Engineer: The target is a CBS domain-containing protein from an Elusimicrobiota bacterium, possibly just one domain of it. The site is a mostly helical surface with both hydrophobic and charged residues, and the binder is a 66-residue minibinder.

Target sequence: MPQTAKVLMREVEAVPPDTTAAEAARRMKKSNIGSLFVGDPGKPAGIFTERDLARRVVAEGLDPEKTKVSAVMTRKLVTVESSEPLNKVFLCLARGNFRHLPISEKGRVVGIVSLSDLAKVLGEMAADEKYLSTFSDEVA

Starting binder: MESRKEIKKKAKKLKKKIKSLQNTIDEFIAKDDEEDKEGKEFLRALRNIVKVFQSKAKFIRRLAKQ

Folding the sequences together gives this model.
């Protein structure tokens, strides 16, 4: 039944910019999430993900206990309003070069949607023609 | 006769939806050089939706012949 970004999104979690990659990894493990905003949760300076940890820290031979997330995070964020329909989230993720889409309300980040979250919802819609009909009207 | 015209209209609309989804798949593949699990799951979900719409289009075309 997700009809908007708000129904699909997950809650935000944020860490200070001087948080180490190792501490960020522990935070993502504890909260069972794949990404963290960096800085102010409502107006973050960037996003740090498990993929960034693997590619920008570990693969580069950096010490996770000495590397600050602000040094390796993604700074440019594209956002979608929480009231926007599911098809807007779909098009942004399908057409963007990112796997995580921050969701905003009145200029503040309030949530996040991953490509994996969207894939699961699309898989459920393909199995249930009721939801598929709703999705197809919004995409077309 | 009214039913036949409405069926043909539905078939045309569904064809447009199939084409739109196929274009989106092509755009995603063209922009995404990563062959990661997340991208593959997304493409699989989209392709399944296309298959469902294609099956519906075949069914609708049979109705238009009656």
């Amino acid at each position: 039944m997700p009809q908007t970004a708000k129904v699909l999104m997950r809650e935000v979690e944020a860490v200070p910019p001087d948080t180490t990659a190792a501490e960020a990894a522990r935070r993502m493990k504890k909260s069972n999430i794949g990404s963290l905003f960096v800085g102010d949760p409502g107006k973050p300076a960037g996003i740090f993900t498990e993929r960034d940890l693997a590619r920008r820290v570990v693969a580069e031979g950096l010490d996770p206990e000495k590397t600050k997330v602000s040094a390796v995070m993604t700074r440019k964020l594209v956002t979608v309003e929480s009231s926007e329909p599911l098809n807007k989230v779909f098009l942004c993720l399908a057409r963007g070069n990112f796997r995580h889409l921050p969701i905003s309300e009145k200029g503040r980040v309030v949530g996040i949607v991953s490509l994996s979250d969207l894939a699961k919802v699309l898989g459920e819609m393909a199995a249930d023609e009721k939801y598929l009909s709703t999705f197809s009207d919004e995409v077309a | 006769m009214e039913s036949r015209k409405e069926i043909k209209k539905k078939a045309k609309k569904l064809k447009k939806k199939i084409k739109s989804l196929q274009n989106t798949i092509d755009e995603f593949i063209a922009k995404d050089d990563e062959e990661d699990k997340e991208g593959k799951e997304f493409l699989r979900a989209l392709r399944n939706i296309v298959k469902v719409f294609q099956s519906k289009a075949k069914f609708i075309r049979r109705l238009a012949k009656q």

Analyst: The binder meets that site with two helices and the loop between them. Every structure and outcome here is computed, and none rests on a binding measurement.

Engineer: In the binder's second helix, Lys56 forms a salt bridge with target Glu129. What does K56S do?

Analyst: It is predicted to destabilize the complex severely, and no reliable binding arrangement emerges. Serine is short and uncharged, so it probably cannot replace the pairing with Glu129. The starting sequence remains the working design.

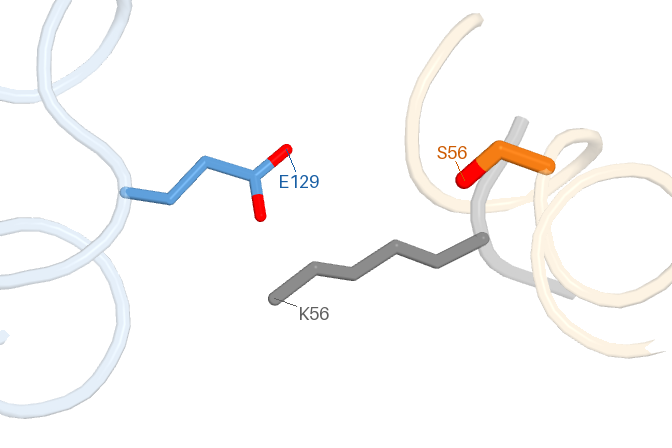
K56S is overlaid on the earlier design's pose beside target Glu129, with the old side chain gray, the new one orange and the target blue. Each close-up shows one of several predicted models, with close polar atoms joined by dashes; some don't hold up in repeat predictions, and the text doesn't count them.

Engineer: Binder Thr24, in the first helix, rests against target Phe90. How about T24H?

Analyst: This edit is predicted to be beneficial and enters the working design. His24 keeps the Phe90 contact and hydrogen-bonds to the backbone of target Val139, plausibly because its ring reaches farther. Elsewhere, binder Lys17 gains a hydrogen bond to target Ser133, while binder Glu27 and Glu34 lose their salt bridges to target Arg95 and Arg55, respectively.

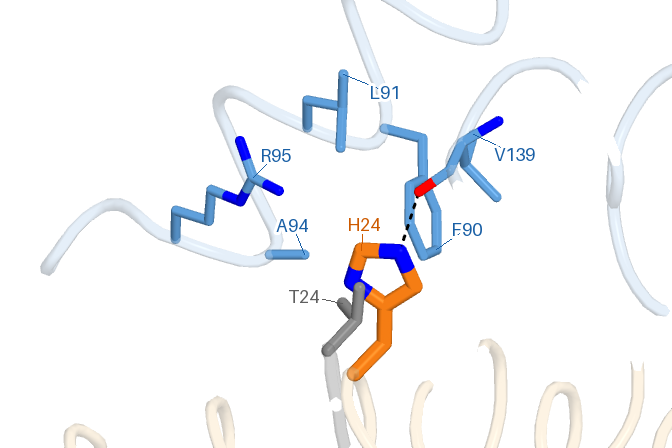
T24H is shown with target Phe90, Ala94, Arg95 and Val139.

Engineer: With His24 in place, binder Lys56 both lies against and pairs with target Glu129. What does K56S do now?

Analyst: It is predicted to be strongly deleterious again, leaving the binder's placement uncertain. The new bond at His24 apparently cannot compensate, and Lys56 stays.

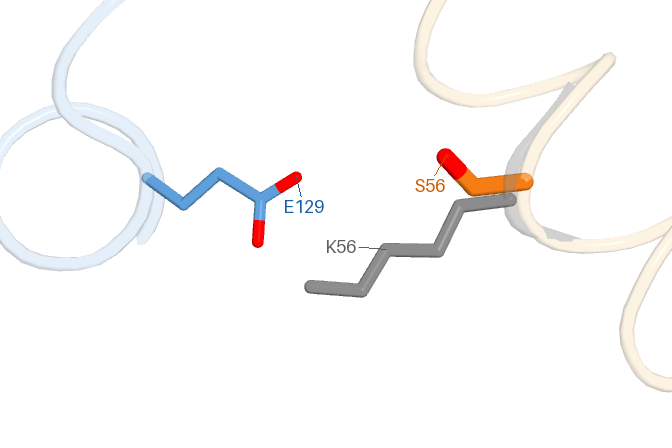
K56S is overlaid on the earlier design's pose near target Glu129.

Engineer: Binder Glu38, in the second helix, touches target Arg99, Leu115 and Ser116 and hydrogen-bonds to the Ser116 backbone. What about E38V?

Analyst: The variant is predicted to destabilize the complex greatly and is dropped. It gives no trustworthy structure, but valine's side chain cannot make that hydrogen bond, which may explain the loss.

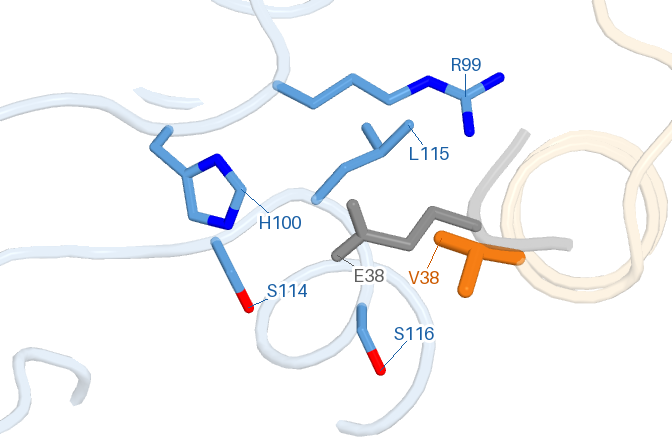
E38V is shown with target Arg99, Leu115 and Ser116.

Engineer: On the same helix, binder Ala45 sits against target Ala119 and Leu122. How does A45F fare?

Analyst: It is predicted to be highly deleterious, with no dependable docking. A phenyl ring probably needs more room than this close approach allows. Alanine is retained.

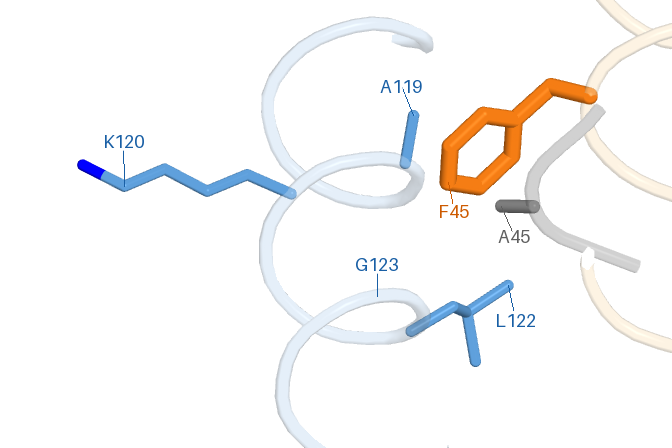
A45F appears beside target Ala119, Leu122 and Gly123.

Engineer: Nearby, binder Phe42 contacts target Phe90, Ala94, Leu115, Leu118 and Leu122. What happens with F42T?

Analyst: A large destabilization is predicted, so phenylalanine stays. The new contacts cannot be assigned with confidence, but a small, polar threonine would likely leave that hydrophobic patch poorly covered.

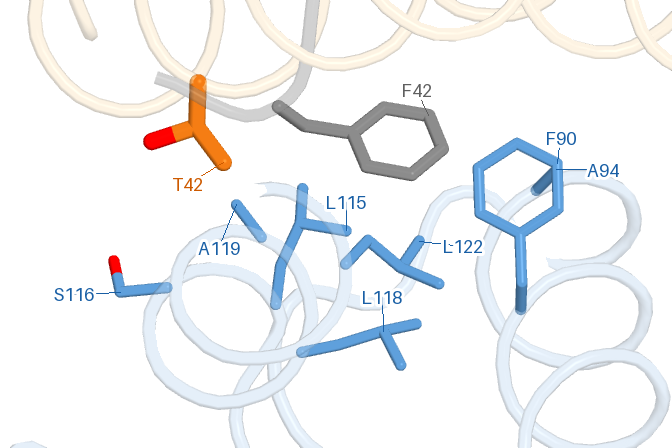
F42T is shown among target Phe90, Ala94, Leu115, Leu118 and Leu122.

Engineer: Consider A45G, L46A and K56R together in the second helix. Binder Ala45 touches target Ala119 and Leu122, binder Leu46 touches target Phe90, and binder Lys56 pairs with target Glu129. What is the result?

Analyst: The combination is predicted to be strongly deleterious, yields no convincing arrangement and is set aside. Glycine may loosen the helix, alanine offers less hydrophobic surface, and arginine may shift the salt bridge. No single edit can be blamed.

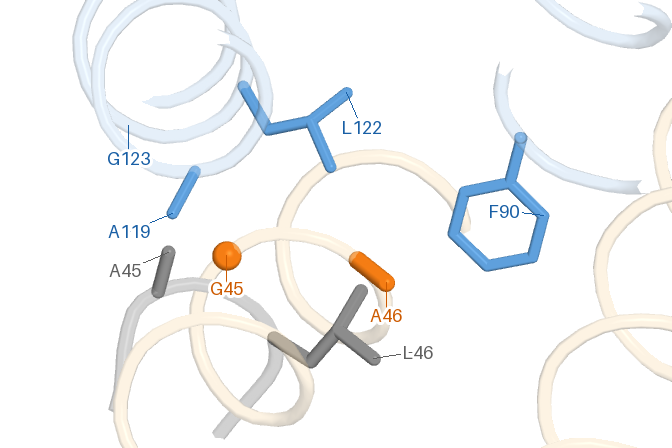
A45G and L46A are shown with target Phe90, Ala119 and Leu122.

Engineer: What about L46Q alone, where the binder's leucine meets target Phe90?

Analyst: It is predicted to destabilize the complex sharply, and the binding geometry is unresolved. A polar amide is presumably a poor partner for that aromatic surface. The working design keeps Leu46.

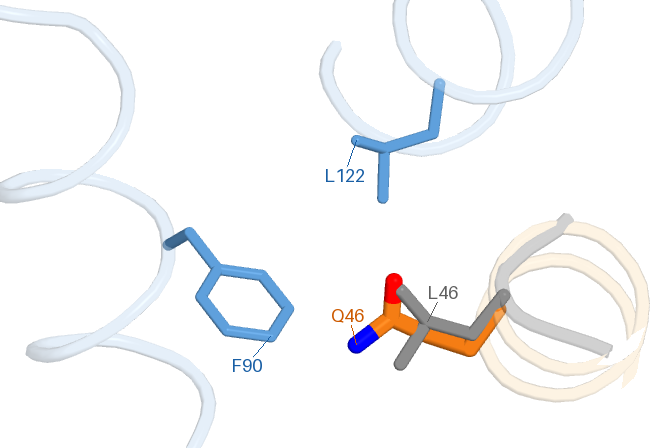
L46Q appears with target Phe90 and Leu122.

Engineer: Farther along that helix, binder Phe53 lies against target Leu132 and Ser136. What does F53H do?

Analyst: It is predicted to stabilize the complex and is carried forward. His53 keeps both contacts and adds a hydrogen bond to Ser136, although binder Glu38 loses touch with target Leu115. A polar ring seems well suited to lying between a leucine and a serine.

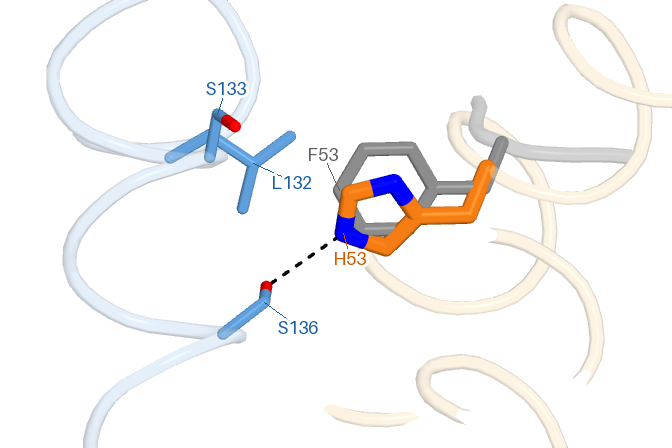
F53H is shown with target Leu132, Ser133 and Ser136.

Engineer: One turn back, binder Ile49 touches target Leu122 and Leu132. How about I49V?

Analyst: That is predicted to be deleterious and is not kept. Val49 touches the same two leucines, so the contacts alone don't explain it. With one carbon fewer, it may fill the space less snugly.

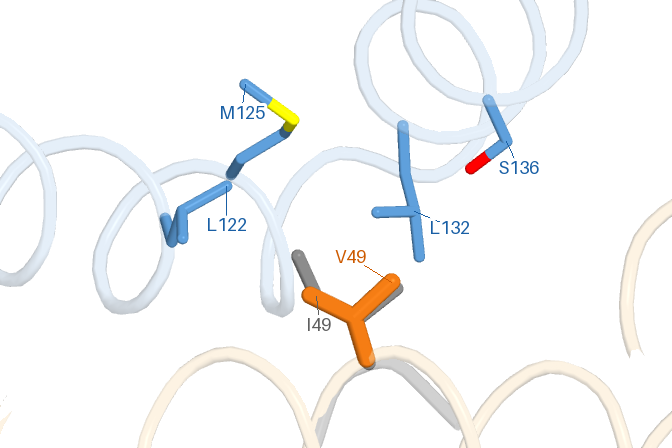
I49V appears with target Leu122, Met125 and Leu132.

Engineer: Another variant combines K17R, S20V and I49M. In the binder's first helix, Lys17 hydrogen-bonds to target Ser133 and pairs with Asp137, while binder Ser20 touches target Ala140. Binder Ile49 still meets the two leucines. What follows?

Analyst: Together they are predicted to be beneficial, and all three join the working design. Arg17 keeps both polar interactions and also lies against target Ser133 and Ser136. Val20 touches target Val139 as well as Ala140, and Met49 reaches target Phe135 while keeping both leucines. Broader packing probably helps, but the credit cannot be divided among the edits.

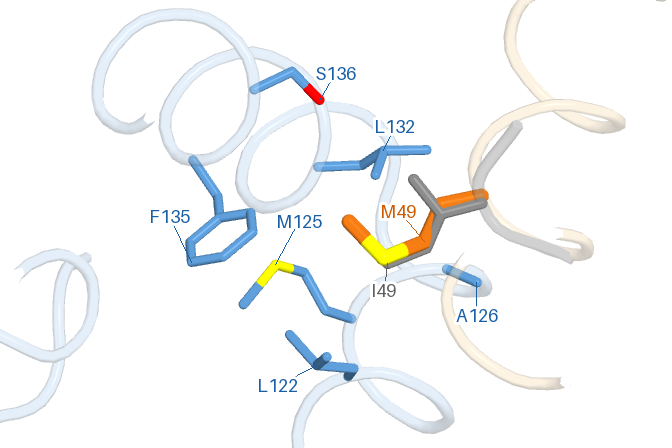
I49M is shown with target Leu122, Leu132 and Phe135.

Engineer: In the binder's loop, Asp32 forms a salt bridge with target Arg99. What about D32N?

Analyst: It is predicted to be neutral, so Asp32 stays. Asn32 hydrogen-bonds to Arg99 instead. Binder Asp36 gains a salt bridge to target Arg51, while binder Glu34 stops packing against that arginine. These exchanges may roughly cancel.

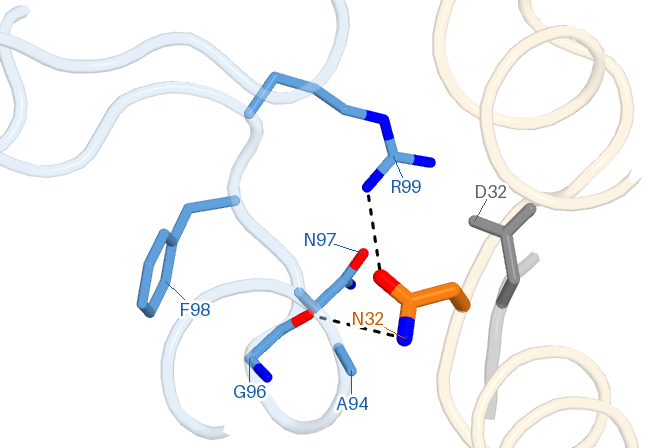
D32N appears beside target Asn97, Phe98 and Arg99.

Engineer: Binder Glu38 now touches target Arg99 and Ser116, still with its backbone hydrogen bond. How does E38I fare?

Analyst: It is predicted to destabilize the complex greatly and is discarded. Ile38 contacts target Leu115 and Ser116 but lacks the hydrogen bond and the Arg99 contact. Binder Glu41 also loses a hydrogen bond to Ser116, and binder Ala45 parts from target Ala119. Taken with E38V, this suggests that branched hydrocarbons cannot replace the carboxylate here.

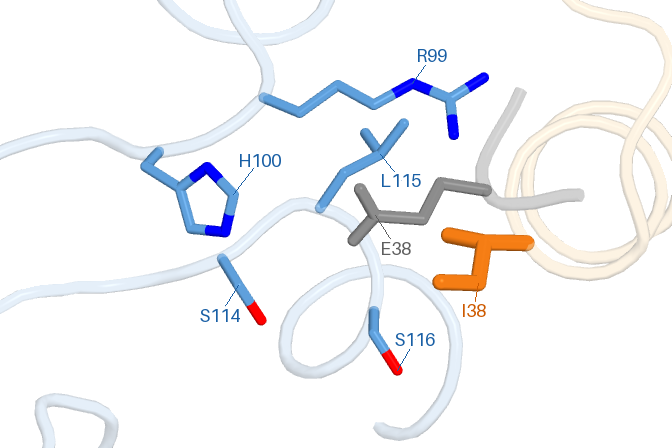
E38I is shown with target Arg99, Leu115 and Ser116.

Engineer: Binder Leu14, in the first helix, has no consistent contact with the target. What does L14Y do?

Analyst: The predicted effect is neutral, and leucine remains. Tyr14 only grazes target Ser133, probably too lightly to matter.

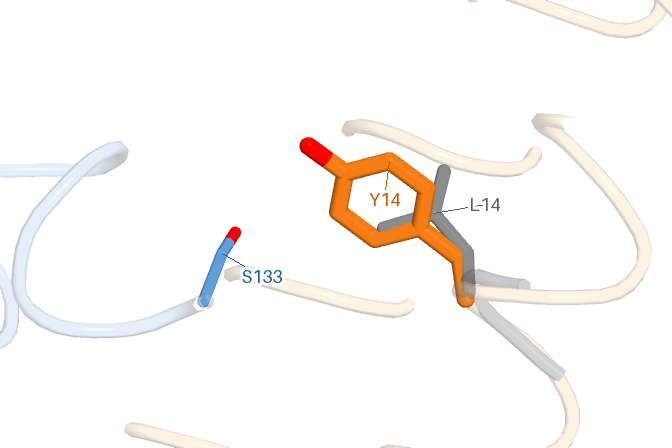
L14Y appears near target Ser133.

Engineer: Binder Phe42 still covers target Phe90, Ala94, Leu115, Leu118 and Leu122. What about F42V?

Analyst: It is predicted to be deleterious, so Phe42 is kept. Val42 touches only target Leu115 and Ala119. Binder Phe28 trades target Leu115 for Phe90 and Leu93, and binder Lys31 hydrogen-bonds to the Leu93 backbone. The loop loses Asp32's salt bridge to target Arg99 and Glu34's packing against target Arg51. Like threonine, valine seems too small for the patch.

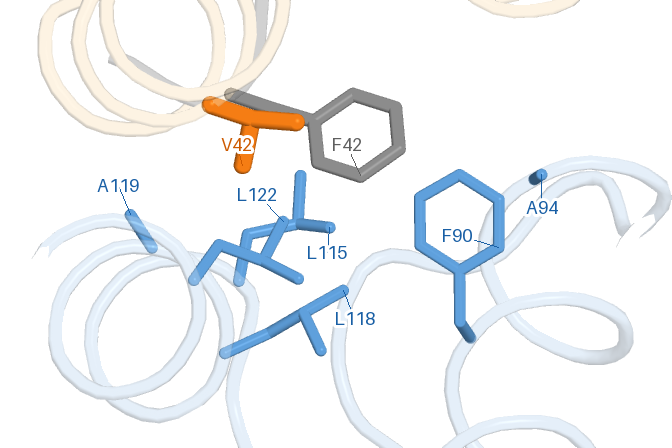
F42V is shown among target Phe90, Leu115, Ala119 and Leu122.

Engineer: Binder His24 now rests against target Phe90 and Val139 and hydrogen-bonds to the Val139 backbone. What happens with H24Q?

Analyst: It is predicted to destabilize the complex, and histidine stays. Gln24 keeps the hydrogen bond and the Phe90 contact but no longer packs against Val139. The ring's shape therefore appears to matter alongside its bonding.

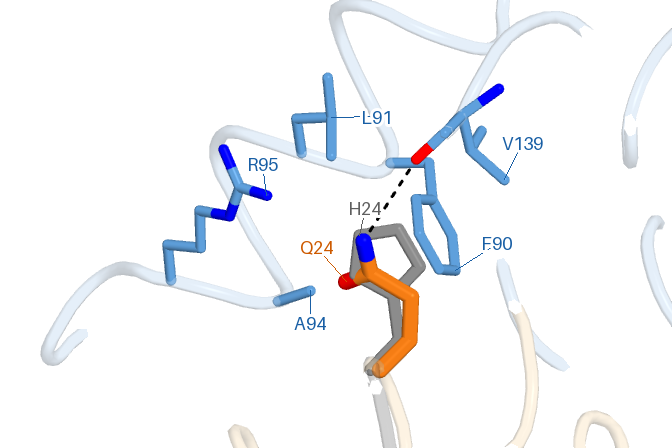
H24Q appears with target Phe90, Ala94, Arg95 and Val139.

Engineer: Which design comes out best overall?

Analyst: The one carrying K17R, S20V, T24H, I49M and F53H, whose complex is predicted to be far more stable than the starting one, with a confidently modelled interface.

Final binder: MESRKEIKKKAKKLKKRIKVLQNHIDEFIAKDDEEDKEGKEFLRALRNMVKVHQSKAKFIRRLAKQ

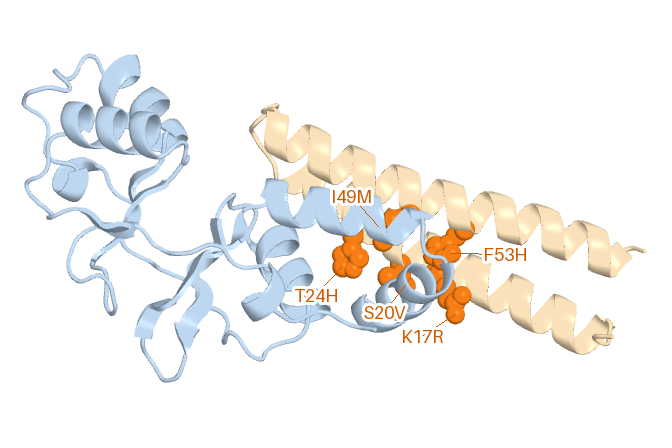
The whole final complex shows the target in pale blue, the binder in pale orange and the side chains that differ from the start as orange spheres.

Engineer: What does this target want from a binder?

Analyst: The predictions favor a hydrophobic face on the binder's second helix: a large ring at 42, a small residue at 45, leucine at 46 and a long nonpolar chain at 49. Together these cover the target from Phe90 across Leu122 to Phe135.

Around that face, they favor binder Glu38 bonded to the target's Ser116 backbone, binder Lys56 paired with target Glu129, and histidines at 24 and 53 that both pack and hydrogen-bond. Binder Arg17, Val20 and Met49 are supported only as a group. The acidic loop faces target arginines, though position 32 tolerates an amide.

They disfavor shrinking binder positions 42 or 49, placing a bulky ring at 45 or a polar amide at 46, putting branched hydrophobic residues at 38, and removing the long, charged side chain at 56.